User: Which surface of the target, an MmcB family DNA repair protein from Lactobacillaceae, does this nanobody cover?

Target: MKTALTKEIELALIYSTKSKKGVYGALEVTPTKTSYGPGYERCDYVTFGSNSEIVCYEIKVSISDFESKNKQTYLGDKNYLVIPKKLLDDVRKTHKLRSGIGIISYDCGTFKIEKRCSRRNVNISERVALLEGIARAACRELEK

Starting nanobody: EVQLVESGGGLVQAGGSLRLSCVASGITIRGRYLAWYRQPPGNERDWVATIYGSELVYADSVKGRFTVSRDNAKNTLYLQMNSLEPEDTATYYCWDREDKIWGQGTLVTVSS

This is the structural model for those sequences.
């Protein structure tokens, strides 16, 4: 069950990305194909837009949530960890965030890029799987 | 010029109720991402609740006791606060995400 803070951060992400022209977003996206293997699961929020760029966002609201051995998704062209500002120092002290993953902080309604991500190479098979996942998530919202 | 003006704060006994108002000018509040925050004395500003379109999200500390609503005709956001406790003592602010504008705040004091 999602915490209230997680829901607030999700809503703010949707607002921030939805207001950009040509950007589409979906919550809780699972890639369609098993080509990602058993180590990959649902991504919290995924956008698709400008230059066919796929951005994946993983939301963590506590240090124990961040340090969990749960599977990671970070499958997009760009990938961000999204955390409350108060967790920033704690997350950095762990040294557990994979190189290339960016950090976005959330504080009093505002997002700030604390660390820029690196762009990764997403091959066509992975891209199709992510896009099908986005489409399926969007259809699920329409049926509600 | 976008402005948000809070009112309705005051002194209230524990267990009591207050309704705060946030009157907007320079924007139309319909469907807009608006939030209530509070700053307890000597502490940081804490998120209380958000309304965006039909979505309502409340901090766990206020869920079930506080209700956000809006009146589009009066261009006003409301915070109904029930079952108030001394820990609810704070200056309450409304906030508009699109323009990143804060109101001036209204003080709520809950005595035991």
């Amino acid at each position: 069950m999602k915490t209230a803070l997680t829901k607030e951060i999700e809503l703010a992400l949707i607002y921030s990305t939805k207001s950009k022209k040509g950007v589409y977003g979906a919550l809780e996206v699972t890639p369609t194909k098993t080509s990602y293997g058993p180590g990959y699961e649902r991504c919290d929020y995924v956008t698709f837009g400008s230059n066919s760029e796929i951005v994946c966002y993983e939301i963590k609201v506590s240090i124990s949530d961040f340090e969990s051995k749960n599977k990671q998704t970070y499958l997009g062209d760009k990938n961000y960890l999204v955390i409350p500002k108060k967790l920033l120092d704690d997350v950095r002290k762990t040294h557990k965030l994979r190189s290339g993953i960016g950090i976005i902080s959330y504080d009093c309604g505002t997002f700030k890029i604390e660390k820029r991500c690196s762009r990764r190479n997403v091959n066509i098979s992975e891209r199709v799987a992510l896009l099908e996942g986005i489409a399926r998530a969007a259809c699920r919202e329409l049926e509600k | 010029e976008v402005q948000l003006v809070e009112s309705g704060g005051g002194l209230v006994q524990a267990g009591g109720s207050l309704r705060l108002s946030c009157v907007a000018s320079g924007i139309t509040i319909r469907g807009r991402y608006l939030a209530w925050y509070r700053q307890p004395p000597g502490n940081e500003r804490d998120w209380v609740a958000t309304i965006y379109g039909s979505e309502l999200v409340y901090a766990d500390s206020v869920k079930g006791r506080f209700t956000v609503s809006r009146d589009n005709a009066k261009n006003t956001l409301y915070l109904q606060m029930n079952s108030l406790e001394p820990e609810d003592t704070a200056t309450y602010y409304c906030w508009d995400r699109e323009d990143k504008i804060w109101g001036q705040g209204t003080l709520v004091t809950v005595s035991s």

Model: It covers a helical face running from target Ala4 through Glu8, Leu11 and Ala12 to Tyr15, plus a loop carrying Cys108 and Gly109. Numbering is sequential along each chain, rather than by an antibody scheme. All structures and binding effects here are computed predictions, not measurements.

User: With the starting nanobody as the template, does Tyr33His with Tyr52Trp retain less affinity?

Model: Yes, far less is predicted. In the template, CDR1's Tyr33 hydrogen-bonds to target Glu8 and lies against Leu11, Ala12 and Tyr15, while CDR2's Tyr52 meets Leu11 and Tyr15. The variant has no reliable pose. Histidine may cover too little, or tryptophan may crowd the helix.

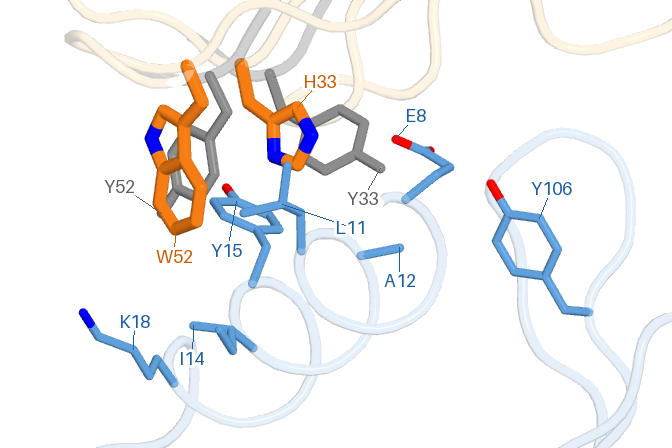
Tyr33His and Tyr52Trp near target Glu8, Leu11 and Tyr15, with old side chains gray, new ones orange and target residues blue. Only one of the repeated predictions is pictured each time, with dashes for its possible hydrogen bonds; only those that persist from model to model count as bonds in the text.

User: Is Gly31Asp, Tyr33Phe, Arg97Ala and Glu98Arg worse at binding?

Model: No, it's predicted to be better, and becomes the template. Phe33 gives up the bond to target Glu8 but keeps the nonpolar contacts. In CDR3, Ala97 still meets target Tyr15, without arginine's hydrogen bonds to Ser16 and Gly109. Positions 31 and 98 contribute little contact. Those polar bonds seem dispensable, though no single mutation can take the credit.

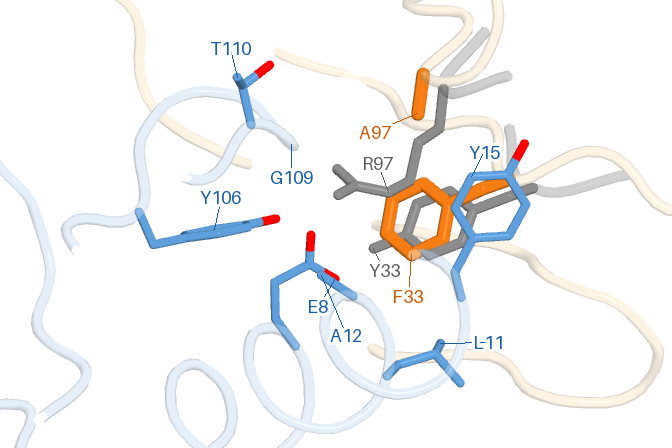
Tyr33Phe and Arg97Ala beside target Glu8, Tyr15 and Gly109.

User: Any binding benefit from Phe33Gly with Trp95Phe?

Model: None, it's a large predicted liability. Gly33 makes a backbone hydrogen bond to target Tyr15, but no ring remains to cover Leu11, Ala12 and Tyr15. CDR3's Phe95 keeps tryptophan's contact with target Cys108, so the missing ring is the likelier cause.

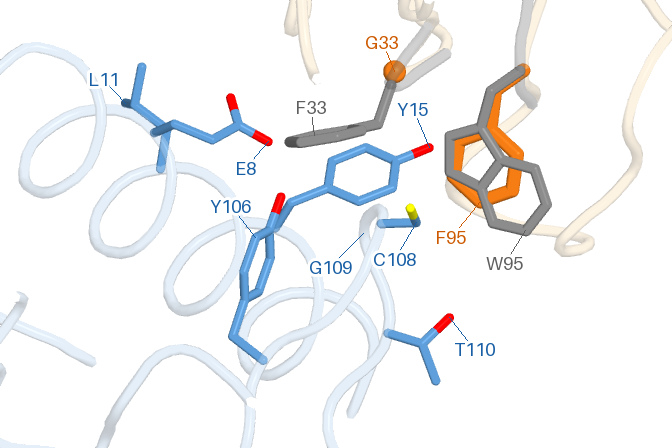
Phe33Gly and Trp95Phe with target Leu11, Tyr15 and Cys108.

User: Does Phe33Val, Thr50Val, Glu55Arg and Val57Thr lose affinity?

Model: Yes, the predicted loss is large, and no dependable pose emerges. Besides removing the ring, this step alters CDR2 residues facing target Ala4, Lys7, Glu8 and Leu11. Valine lacks the hydroxyl that Thr50 offers Glu8, which may contribute.

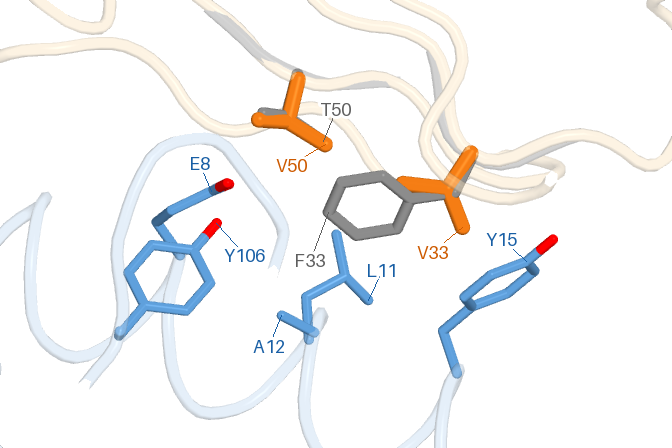
Phe33Val and Thr50Val near target Glu8 and Leu11, with the variant laid onto the template's pose.

User: Is Glu55Met with Lys100Glu a worse binder?

Model: Yes, much worse in the prediction. Met55 rests on target Leu11 as glutamate does, and Thr50 gains contact there. CDR3's position 100 reverses charge and loses only a faint touch on target Thr110. These contacts don't explain the drop.

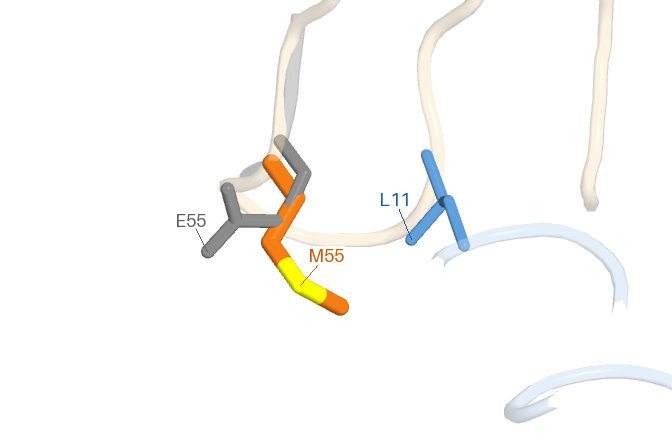
Glu55Met beside target Leu11.

User: Any benefit from Ile29Leu with Tyr52Val?

Model: No predicted benefit or harm, so the template stays. Position 29 has no steady target contact either way. Val52 keeps target Leu11 but lets go of Tyr15, suggesting that a ring is unnecessary here.

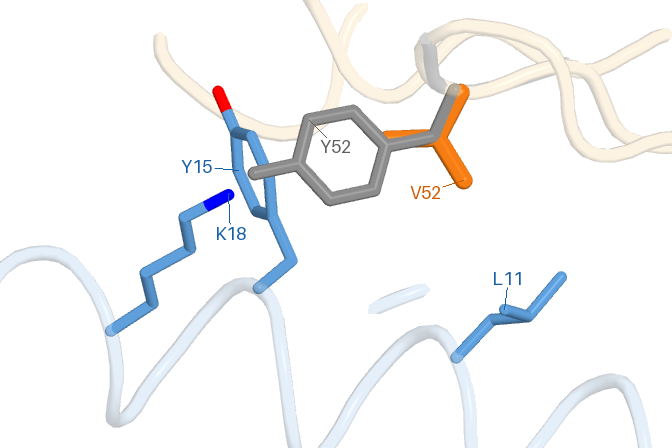
Tyr52Val near target Leu11 and Tyr15.

User: Does Tyr52Ser with Tyr58Ser retain less affinity?

Model: No, it's expected to hold more, and both mutations enter the template. Ser52 only grazes target Tyr15, and position 58 still just brushes Ala4. Binder Tyr37 loses its bond to target Gly109, but Phe33 now also reaches Glu8 and Gly109, and Val57 reaches Leu11. Shedding bulk may let these neighbors settle closer.

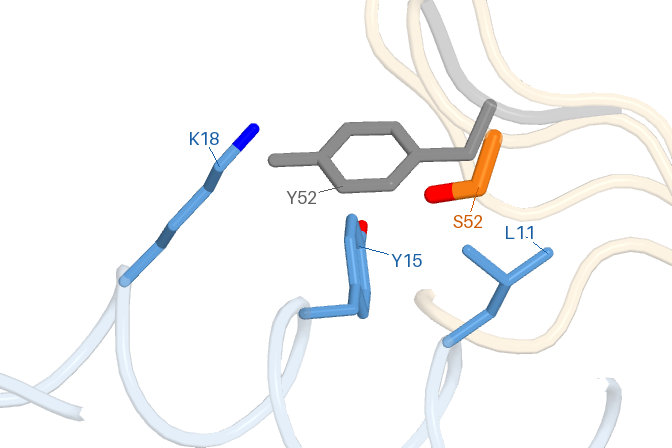
Tyr52Ser near target Leu11 and Tyr15.

User: Is binding worse with Glu55Gln and Leu56Thr?

Model: No, predicted binding improves, making this the template. Gln55 keeps the contact with target Leu11, and position 56 still has no steady partner. A neutral amide may suit a leucine neighbor better than a charge does, but the contacts don't reveal the cause.

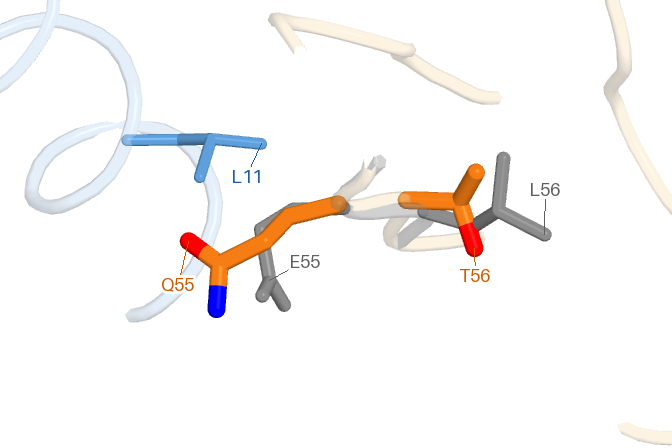
Glu55Gln and Leu56Thr beside target Leu11.

User: Any gain from Arg32Tyr, Ser52Asn, Ser58Thr and Ala59Ser?

Model: None, the modelled penalty is large. These positions only skim target Ala4, Leu11 or Tyr15, and Tyr32 loses even that. Binder Tyr37 regains its bond to target Gly109, while Phe33 loses Gly109 and Val57 loses Glu8. Changes at the rim may be unsettling the center.

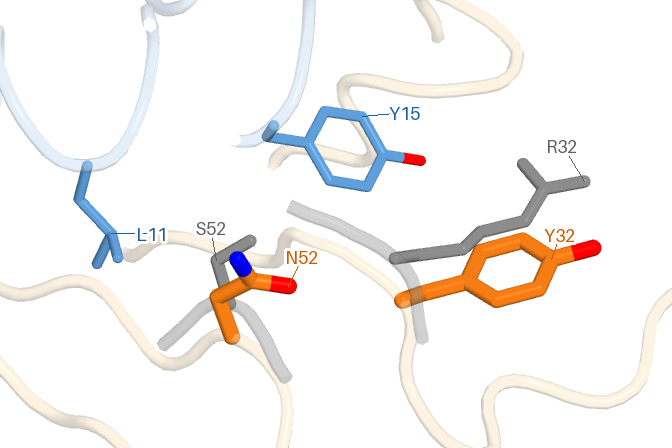
Ser52Asn and Arg32Tyr near target Leu11 and Tyr15.

User: Does Val57Met with Ala97His hold less affinity?

Model: Yes, much less is predicted. Val57 meets target Ala4, Lys7, Glu8 and Leu11, whereas methionine keeps only Lys7 and Leu11. His97 adds a hydrogen bond to Glu8 and other contacts form at the target loop, but Phe33 loses Gly109 and Gln55 loses Leu11. The larger side chains probably shift the fit.

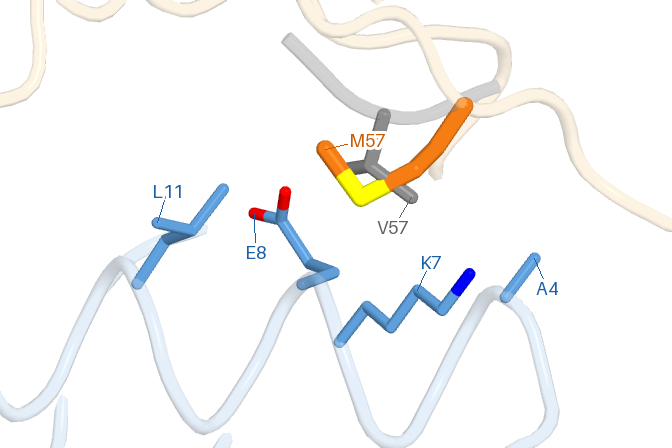
Val57Met with target Ala4, Lys7, Glu8 and Leu11.

User: Is Phe33Val with Ala97Leu worse at binding?

Model: Yes, far worse by prediction, with no trustworthy pose. The template's Phe33 spans the target helix and Gly109, which Ala97 also touches. Valine is probably too short to bridge them, and leucine at 97 doesn't rescue it.

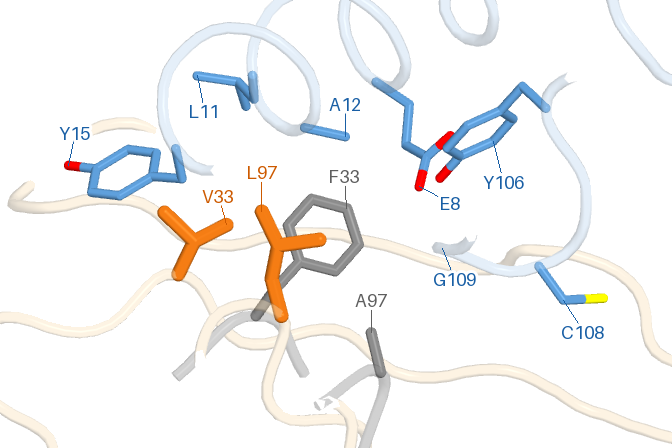
Phe33Val and Ala97Leu near target Leu11, Tyr15 and Gly109.

User: Any benefit from Asp31Tyr, Phe33Ile, Ser52Tyr and Trp95Asp?

Model: None, it's a severe predicted liability, and the pose is uncertain. The step removes the ring at 33 and adds bulk near target Tyr15. It also puts a short acid where Trp95 lies against target Cys108 and hydrogen-bonds to its backbone. Any of these could matter.

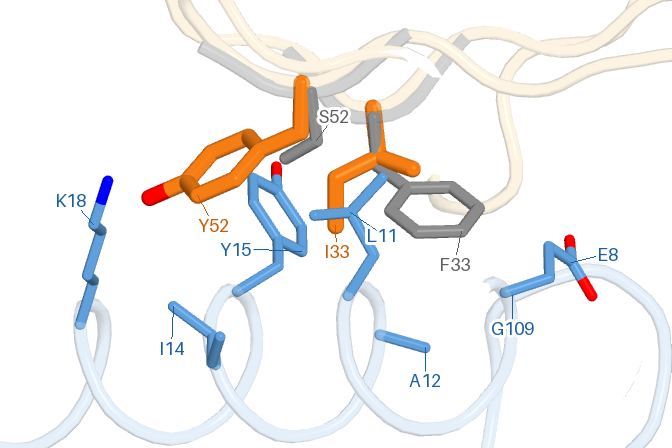
Phe33Ile and Ser52Tyr near target Leu11 and Tyr15, with the variant overlaid on the template's pose.

User: Does Phe33Arg, Thr50Ser, Ser52Ala and Ser58Tyr retain less affinity?

Model: Yes, less is expected. Arg33 forms a salt bridge with target Glu8, bonds to Gly109's backbone and still covers Leu11, Ala12 and Tyr15. Ser50 keeps only its hydrogen bond to Glu8, and Ala52 meets Leu11 and Tyr15. However, Val57 leaves target Ala4 and Trp95 leaves Cys108, which may outweigh the new bonds.

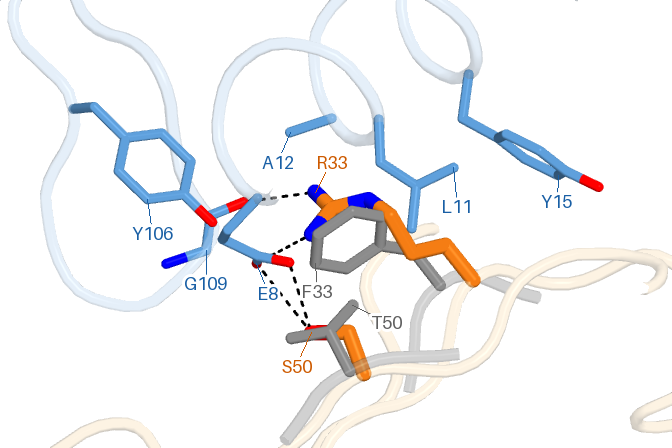
Phe33Arg and Thr50Ser with target Glu8, Leu11 and Gly109.

User: Is Arg32Gln with Val57Thr a poorer binder?

Model: Yes, it's predicted to be poorer. Gln32 gains a hydrogen bond to target Tyr15. Thr57 keeps Lys7, Glu8 and Leu11, but trades nonpolar contact with Ala4 for a bond to its backbone. Burying polar groups means stripping away water, a cost these bonds may not repay.

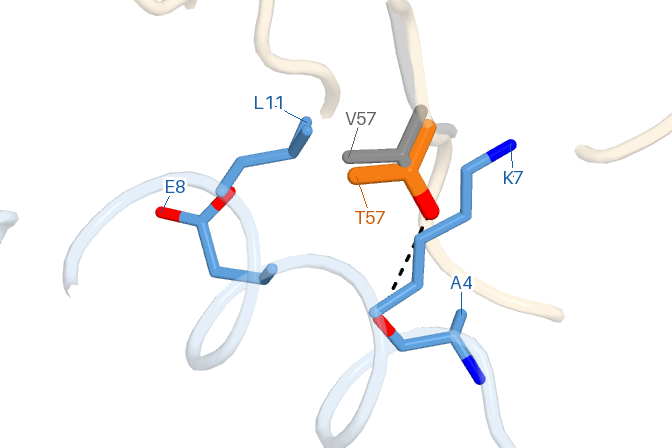
Val57Thr with target Ala4, Lys7, Glu8 and Leu11.

User: Any benefit from Asp31Asn, Arg32Thr, Ala59Thr and Ala97Val?

Model: Neither benefit nor harm is predicted, and the template stands. Positions 31 and 32 still graze target Tyr15, and 59 grazes Ala4. Val97 meets Gly109 as alanine does, so there appears to be room for it.

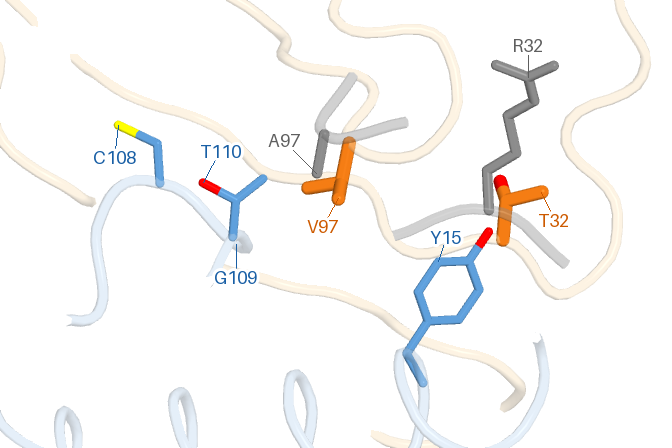
Ala97Val and Arg32Thr near target Tyr15 and Gly109.

User: Does Phe33Tyr with Ser52Val lose affinity?

Model: Yes, the computed loss is large. Tyr33 hydrogen-bonds to target Glu8 and Tyr106 but leaves Leu11, while Val52 presses against Leu11 and Tyr15. Both residues are tolerated in earlier designs, so the problem may be their combination in this setting, perhaps displacing the ring.

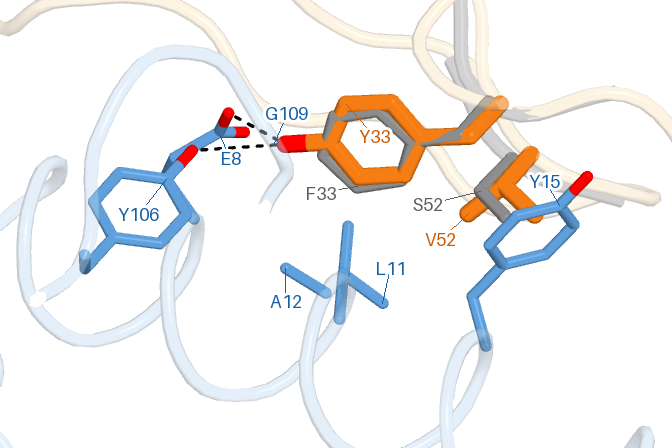
Phe33Tyr and Ser52Val with target Glu8, Leu11, Tyr15 and Tyr106.

User: Which design is best overall?

Model: The template carrying Gly31Asp, Tyr33Phe, Tyr52Ser, Glu55Gln, Leu56Thr, Tyr58Ser, Arg97Ala and Glu98Arg. It is predicted to bind far better than the start, with a confidently modelled interface.

Final nanobody: EVQLVESGGGLVQAGGSLRLSCVASGITIRDRFLAWYRQPPGNERDWVATISGSQTVSADSVKGRFTVSRDNAKNTLYLQMNSLEPEDTATYYCWDARDKIWGQGTLVTVSS

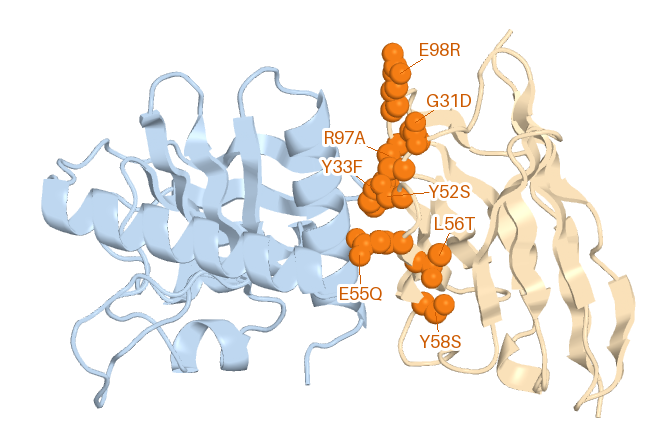
The final complex, with the target pale blue, the binder pale orange and side chains that differ from the start as orange spheres.

User: What does this target want from a binder?

Model: The predictions favor phenylalanine at binder position 33, bridging the target helix and Gly109, and compact, nonpolar Val57 against Ala4, Lys7, Glu8 and Leu11. Thr50 offers a hydroxyl to target Glu8, and Trp95 holds Cys108. Framework residues Trp47, on the helix, and Tyr37 and Trp102, on the loop, add aromatic support, though none is varied here.

Around that core, the favored design has small serines at 52 and 58, neutral glutamine at 55 and alanine at 97, where valine also seems acceptable. Since the mutations come in groups, each preference is an inference. The predictions argue against glycine or branched aliphatic residues at 33, and against trading close nonpolar packing for extra hydrogen bonds or a salt bridge.